Fitting a nanobody to a DUF2787 protein

A tryptophan on a helix, with other aromatic residues around it, marks the site we are studying on the DUF2787 domain-containing protein from Moritella.

Target sequence: MKLNFDSDSLLVPVTQDLMNLLAKVAQEQEIPTGTNTIVFNFRDSTYSNKKGGYHPVEISITCNGGLWQFDYITSFSYQGYPYPELAKEIDFDMSNGTGLVYPLPMRALHEVMDFYPTWEMNFIDYQDSGAFDEVKLSTF

Starting nanobody: EVQLVESGGGLVQAGGSLRLFCAASGFTVSSYGIAWLRQAPGKRREWVALINRRGVLFYADSVKDRFTISRDNAKNTVSLQMNSLKPEDTAIYFCARFDNLSFDLWGQGTQVTVSS

Here is the predicted structure of the unmutated complex.
């Protein structure tokens, strides 16, 4: 399956490197005909609240008129006291126009979008170095 | 021991300048993203500036063109030059390290007070 992204719909400065990364992952897996939404899940299988590890990432894209658009780009961590639970830590939510950079409160996306390039650079470096040993796709 | 320590805060008149320093121990600042954040009384903590490990700079709109973040690798510090200070800049200023898609290390903060 070929992923043609709608560059005119981008609300954060997603790079060609990220688009290429997602296209490669999608090409390596069998995507059902008629799929309209792909959710990418990147995990370090050893990540736990006690031992640490690389924070999981979820990226959702949806096809509109033959072009793929980003719904959200999110990373998670164990949070809370005294019983940590996995929760959104950094979230660029293009569908709702909101952004989260923990511990800052949720805000309009444009207020945190300047942070996105630093987040993306780190994510790509981690994936390229093999930090995420489990990459799963959910298709809809 | 891994830590960040802020310094350089104080009282300054509106329109004045101040330079903050963030000193790192136990790690090399150039290997990470380092950010300045601030928290005014009664407000939630907010972004000020960030320098990432590749040296790219980012600023909040409210401080753009007034504040400059920089890194001194020889001294293992990150600094924040604050010009044209306003009473609204009054806050505790924190530096933080960005690693593993997270702000994983914080300093204790330094107070900046801008009098009118």
């Amino acid at each position: 399956m070929k992923l043609n992204f709608d560059s005119d719909s981008l609300l954060v400065p997603v790079t060609q490197d990220l688009m290429n990364l997602l296209a490669k992952v999608a090409q390596e897996q069998e995507i059902p005909t008629g799929t309209n939404t792909i959710v990418f899940n990147f995990r370090d299988s050893t990540y736990s609240n006690k031992k640490g590890g690389y924070h999981p990432v979820e990226i959702s894209i949806t096809c509109n008129g033959g072009l793929w658009q980003f719904d959200y780009i999110t990373s998670f961590s164990y949070q809370g006291y005294p019983y940590p639970e996995l929760a959104k830590e950094i979230d660029f939510d293009m569908s709702n126009g909101t952004g989260l950079v923990y511990p800052l409160p949720m805000r309009a996306l444009h207020e945190v979008m300047d942070f996105y390039p630093t987040w993306e650079m780190n994510f790509i470096d981690y994936q390229d170095s093999g930090a995420f040993d489990e990459v799963k796709l959910s298709t809809f | 021991e891994v830590q960040l320590v802020e310094s350089g805060g104080g009282l300054v008149q509106a329109g004045g300048s101040l330079r903050l320093f963030c000193a790192a121990s136990g790690f090399t600042v150039s290997s990470y993203g380092i950010a300045w954040l601030r928290q005014a009384p009664g407000k939630r903590r907010e972004w000020v500036a960030l320098i990432n490990r590749r040296g790219v700079l980012f600023y909040a709109d409210s401080v753009k063109d007034r504040f400059t973040i920089s890194r001194d690798n020889a001294k293992n510090t990150v600094s924040l030059q604050m010009n044209s200070l306003k009473p609204e800049d009054t806050a505790i200023y924190f530096c933080a390290r960005f690693d593993n898609l997270s702000f994983d290390l914080w300093g204790q903060g330094t107070q900046v007070t801008v009098s009118s």

Every structure here, like every gain or loss, is a computed estimate rather than a measurement. Numbering is sequential along each chain and follows no antibody scheme. All replacements are made in the nanobody, starting each time from the best design so far, the incumbent.

What happens with R53G and F58L in CDR2, plus F98D in CDR3?

Prediction: The variant ranks far lower than the starting design. It gives up a salt bridge to target D125, shrinks the side chain lying against target P117, and puts a charge where a ring met target I90, F115 and W119. Any of these could hurt, and no reliable binding geometry emerges.

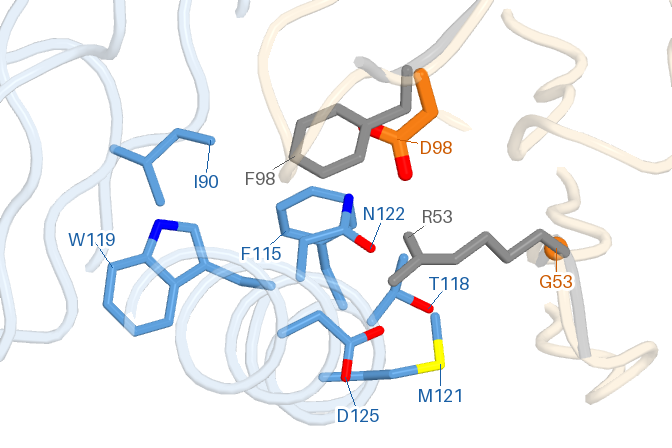
F98D and R53G overlaid on the earlier pose near target F115, W119 and D125, with old side chains gray, new ones orange and target residues blue. In every panel, a dashed line is a polar contact in that particular model; only those that persist from model to model count as bonds in the text.

How does N100Q in CDR3 fare?

Prediction: Predicted affinity is much lower. The asparagine hydrogen-bonds to the backbone of target loop residues G53 and H55. Glutamine keeps the amide but adds a carbon, perhaps too much reach in this setting, though its placement is uncertain.

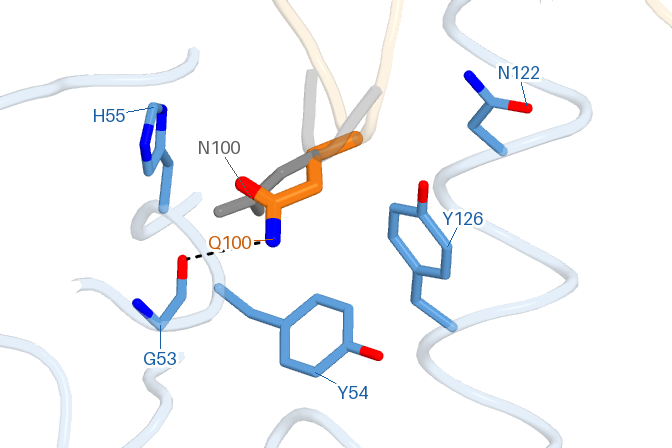
N100Q beside target G53, Y54 and H55.

What about F98M, D99G and S102N, all in CDR3?

Prediction: This is a better predicted binder and becomes the incumbent. Of the old ring's contacts, M98 keeps only target N122, and G99 loses a hydrogen bond to target Y126. Where serine bonded to target E89, N102 lies against target E89, I90 and F115 and bonds to the backbone of target Y102. The nanobody shifts, and its N52 gains a hydrogen bond to target D125. No single replacement can take the credit.

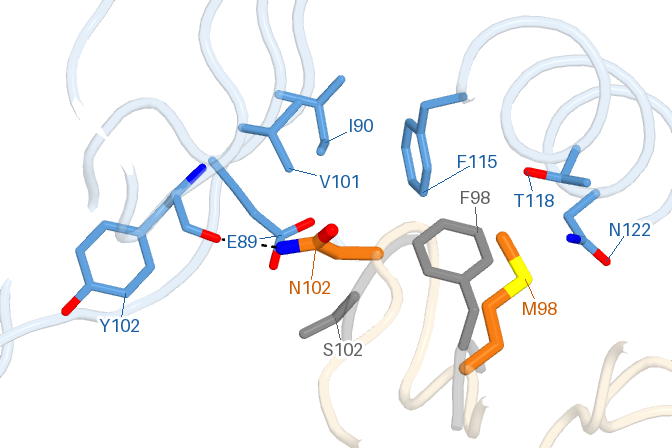
F98M and S102N with target E89, I90, Y102, F115 and N122.

Where does F103L in CDR3 rank?

Prediction: Far lower than the incumbent. The phenylalanine rests on target F115 and T118, whereas the leucine variant finds no dependable position. With these CDR3 neighbors, the ring may be needed to brace the loop against the helix.

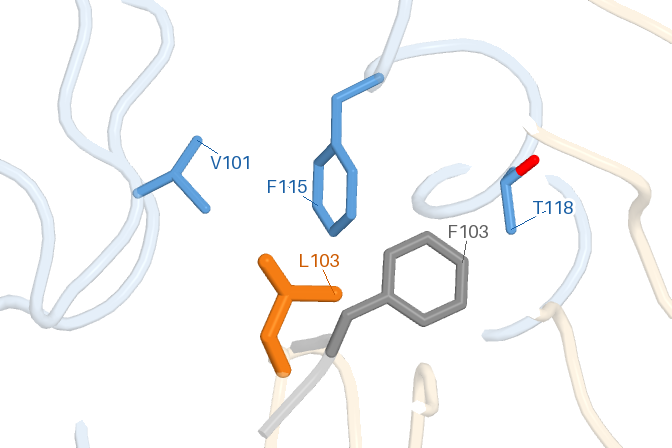
F103L near target V101, F115 and T118.

What does L101M in CDR3 do?

Prediction: It makes a much poorer predicted binder. Leucine sits among target W119, N122, F123 and Y126. Methionine is also hydrophobic, but its flexible, unbranched chain may fill that space less well. The model leaves its contacts unresolved.

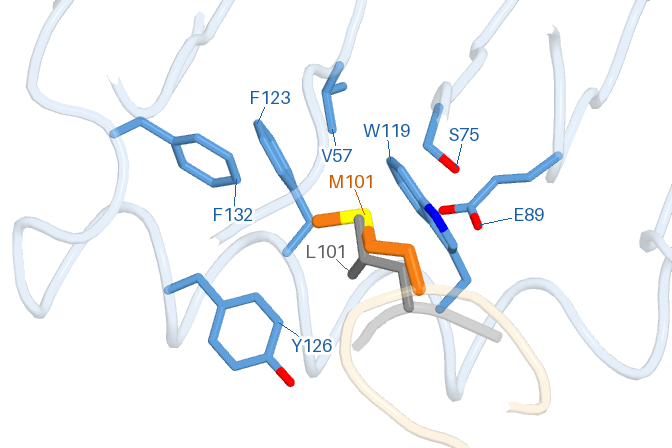
L101M among target W119, F123 and Y126.

And if CDR3 takes N100L, L101I and N102P?

Prediction: The variant ranks much lower, with no clear docking. The amides that bonded to the target backbone at G53, H55 and Y102 are gone, and the side chain facing target W119 changes shape. Proline may also distort the loop.

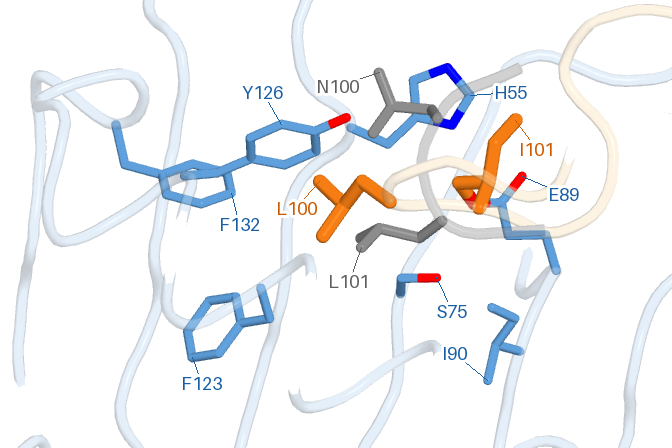
N100L and L101I near target H55, F123 and Y126.

What follows from L50S and R54K in CDR2, with N102K in CDR3?

Prediction: Predicted affinity is far lower. Binder L50 only grazes the helix, but R54 bonds to target D125 and S129, and N102 to the backbone of target Y102. Lysine may reproduce neither arrangement, although the new complex is too uncertain to tell.

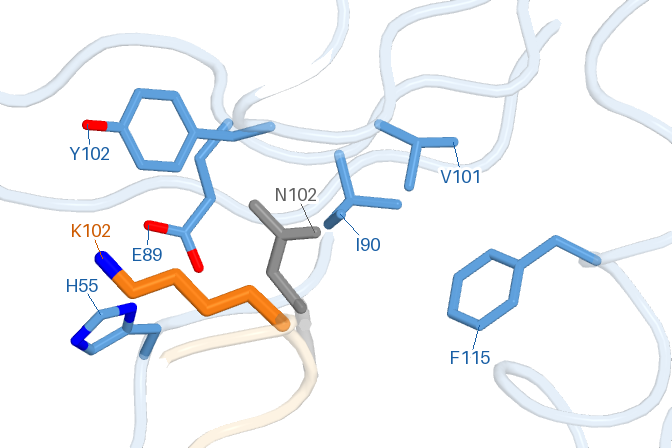
N102K beside target E89, I90 and Y102.

How do N52R and R53V in CDR2 combine with L101F in CDR3?

Prediction: Together they give a far poorer predicted binder that cannot be placed reliably. In the incumbent, N52 bonds to target N122 and D125, R53 leans on target Y54 and Y126, and L101 sits by target W119. All three change at once, so we cannot assign the blame.

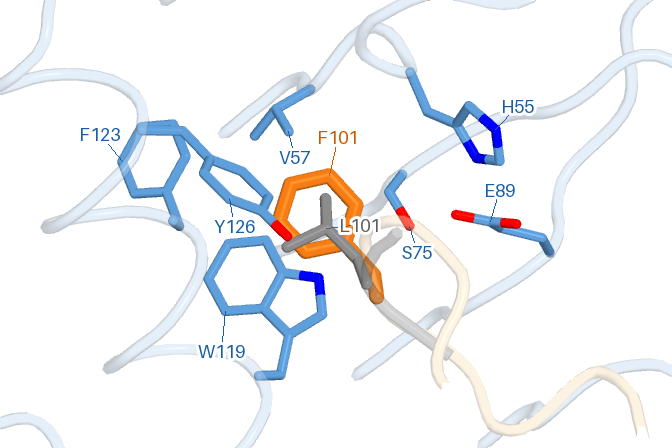
L101F among target H55, W119, F123 and Y126.

What does N100Q do in the present incumbent?

Prediction: It again ranks far lower. Asparagine still bonds to the backbone of target G53 and H55 here, and the glutamine variant has no settled fit. The changes at binder positions 98, 99 and 102 apparently do not accommodate the longer amide.

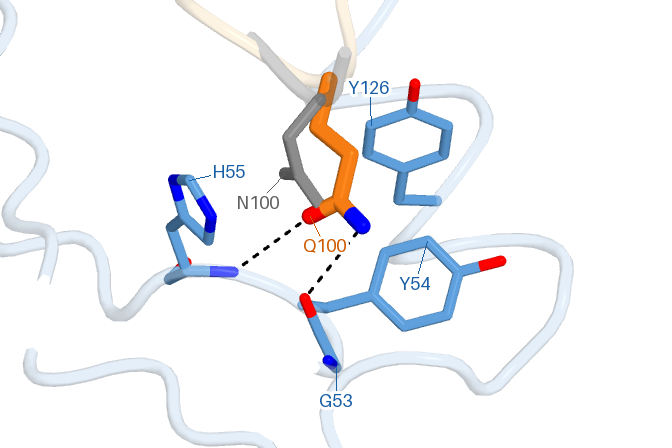
N100Q with target G53, H55 and Y126.

What if N100Q, L101F and F103L arrive together in CDR3?

Prediction: Predicted affinity is higher, and all three are carried forward. Q100 keeps the bonds to the backbone of target G53 and H55 and adds packing against target Y54 and Y126. F101 retains leucine's partners and also reaches target H55, V57 and S75. L103 leaves the helix for target V101 and pairs backbone to backbone with target Y102. As the nanobody shifts, its framework L37 and R45 meet target L104.

Each replacement has appeared in a losing variant, two of them alone. They probably depend on one another, letting the loop seat differently.

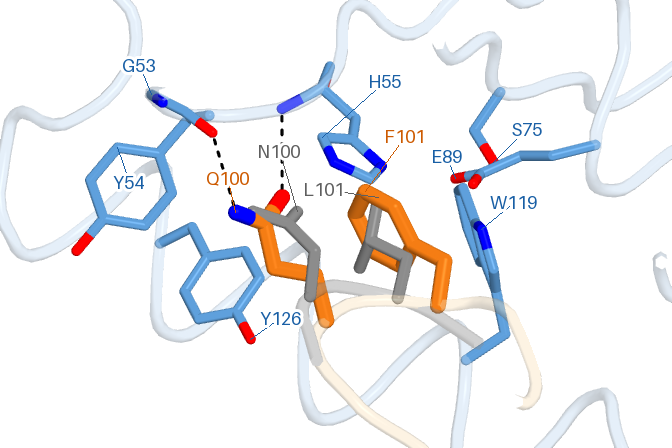
L101F and N100Q with target G53, H55, S75, W119 and Y126.

How does F101I compare with this incumbent?

Prediction: It ranks much lower and has no trustworthy placement. The phenylalanine spans a pocket from target V57 and S75 on the strands to W119 and Y126 on the helix. The smaller, beta-branched isoleucine probably cannot bridge it.

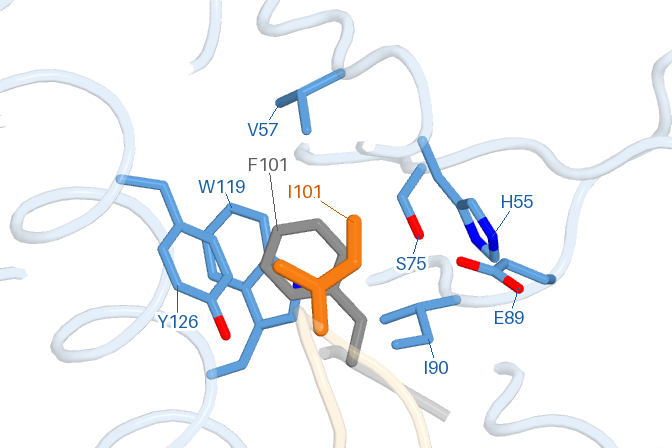
F101I among target V57, S75, W119 and Y126.

What comes of L50Y, N52Y and Y59L in CDR2?

Prediction: The result is a much poorer predicted binder. Binder L50 touches target F115, N52 hydrogen-bonds to target T118, and Y59 only brushes target D114. Two bulky tyrosines may crowd the helix, but no dependable structure confirms this.

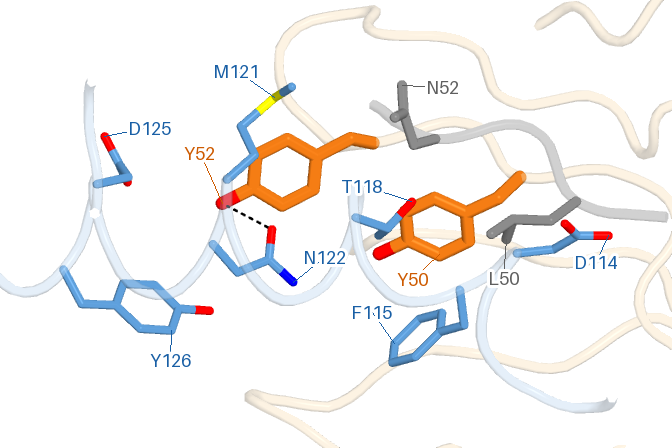
N52Y and L50Y near target F115, T118 and M121.

What about R54G in CDR2, with F101I and L103M in CDR3?

Prediction: Predicted affinity is far lower, and the geometry is unclear. Glycine cannot keep the salt bridge to target D125, and methionine replaces the leucine against target V101. F101I, already costly alone in the pocket, may be enough to explain the loss.

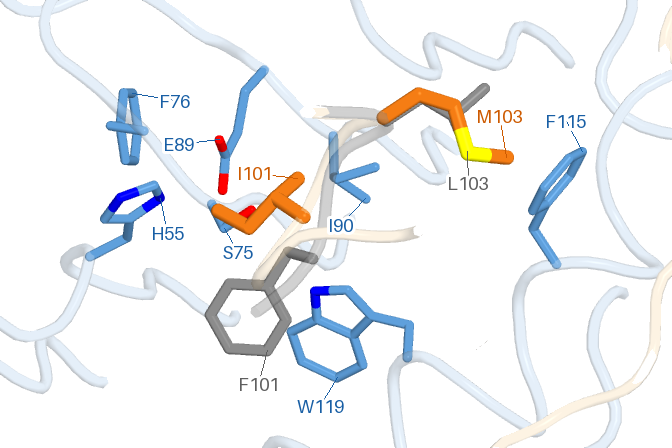
F101I and L103M overlaid on the earlier pose near target S75, F115 and W119.

Where do F58R in CDR2 and F101L and N102F in CDR3 leave us?

Prediction: Far lower in the ranking, without a convincing complex. The variant loses a ring against target D114 and P117, the ring in the pocket, and an amide bonded to target E89. Leucine served at binder position 101 earlier, but may suit its new neighbors less well.

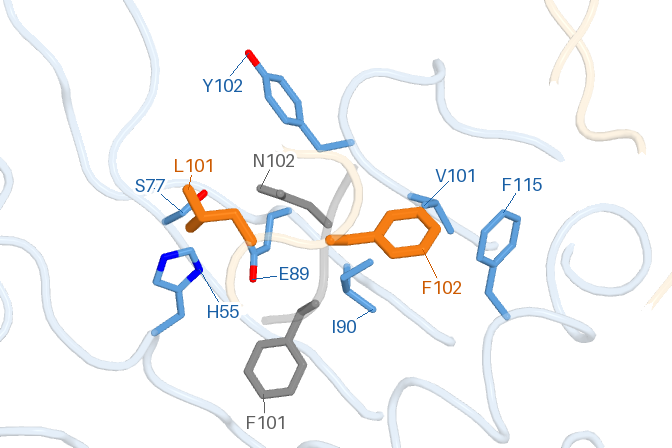
F101L and N102F overlaid on the earlier pose near target H55, E89 and Y102.

What is the effect of G33A in CDR1?

Prediction: The variant ranks higher and becomes the incumbent. Glycine makes no lasting contact and alanine only skims target T118, so the contacts do not explain the gain. The methyl group might steady the nanobody's own structure.

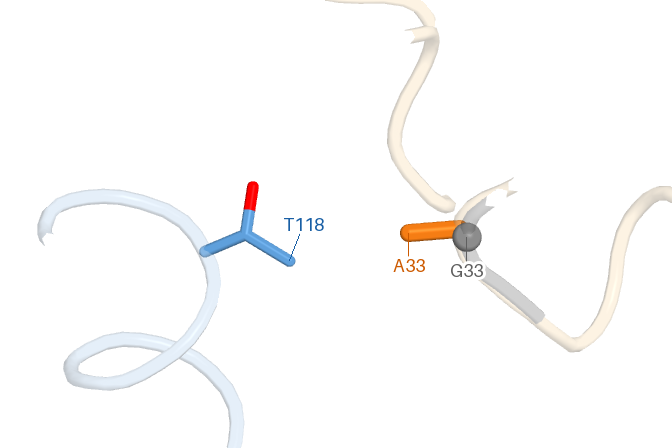
G33A beside target T118.

The best design overall carries G33A, F98M, D99G, N100Q, L101F, S102N and F103L. It is a far better predicted binder than the start, and its interface is modelled with confidence.

Final nanobody: EVQLVESGGGLVQAGGSLRLFCAASGFTVSSYAIAWLRQAPGKRREWVALINRRGVLFYADSVKDRFTISRDNAKNTVSLQMNSLKPEDTAIYFCARMGQFNLDLWGQGTQVTVSS

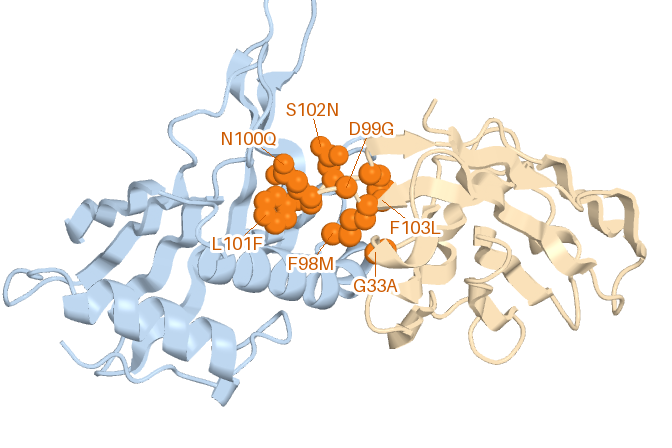
The whole final complex, with the target pale blue, the nanobody pale orange and side chains that differ from the start as orange spheres.

So what does this target want? The predictions favor a CDR3 with an aromatic ring at 101, filling the pocket beside target W119. Around it they favor an amide at 100 for the backbone of target G53 and H55, a small polar residue at 102 for target E89, and leucine at 103 against target V101. Binder Q100, F101 and L103 are favored as a set, alongside M98, G99 and A33.

Outside CDR3, the favored design keeps arginines at 53 and 54 for target D125, moderate-sized residues at 50 and 52 along the helix, phenylalanine at 58 on target P117, and hydrophobic framework contacts with target P103 and L104. The predictions disfavor isoleucine or methionine at 101 where tried, changing 100 or 103 in isolation, and combinations that strip polar contacts or add bulk against the helix.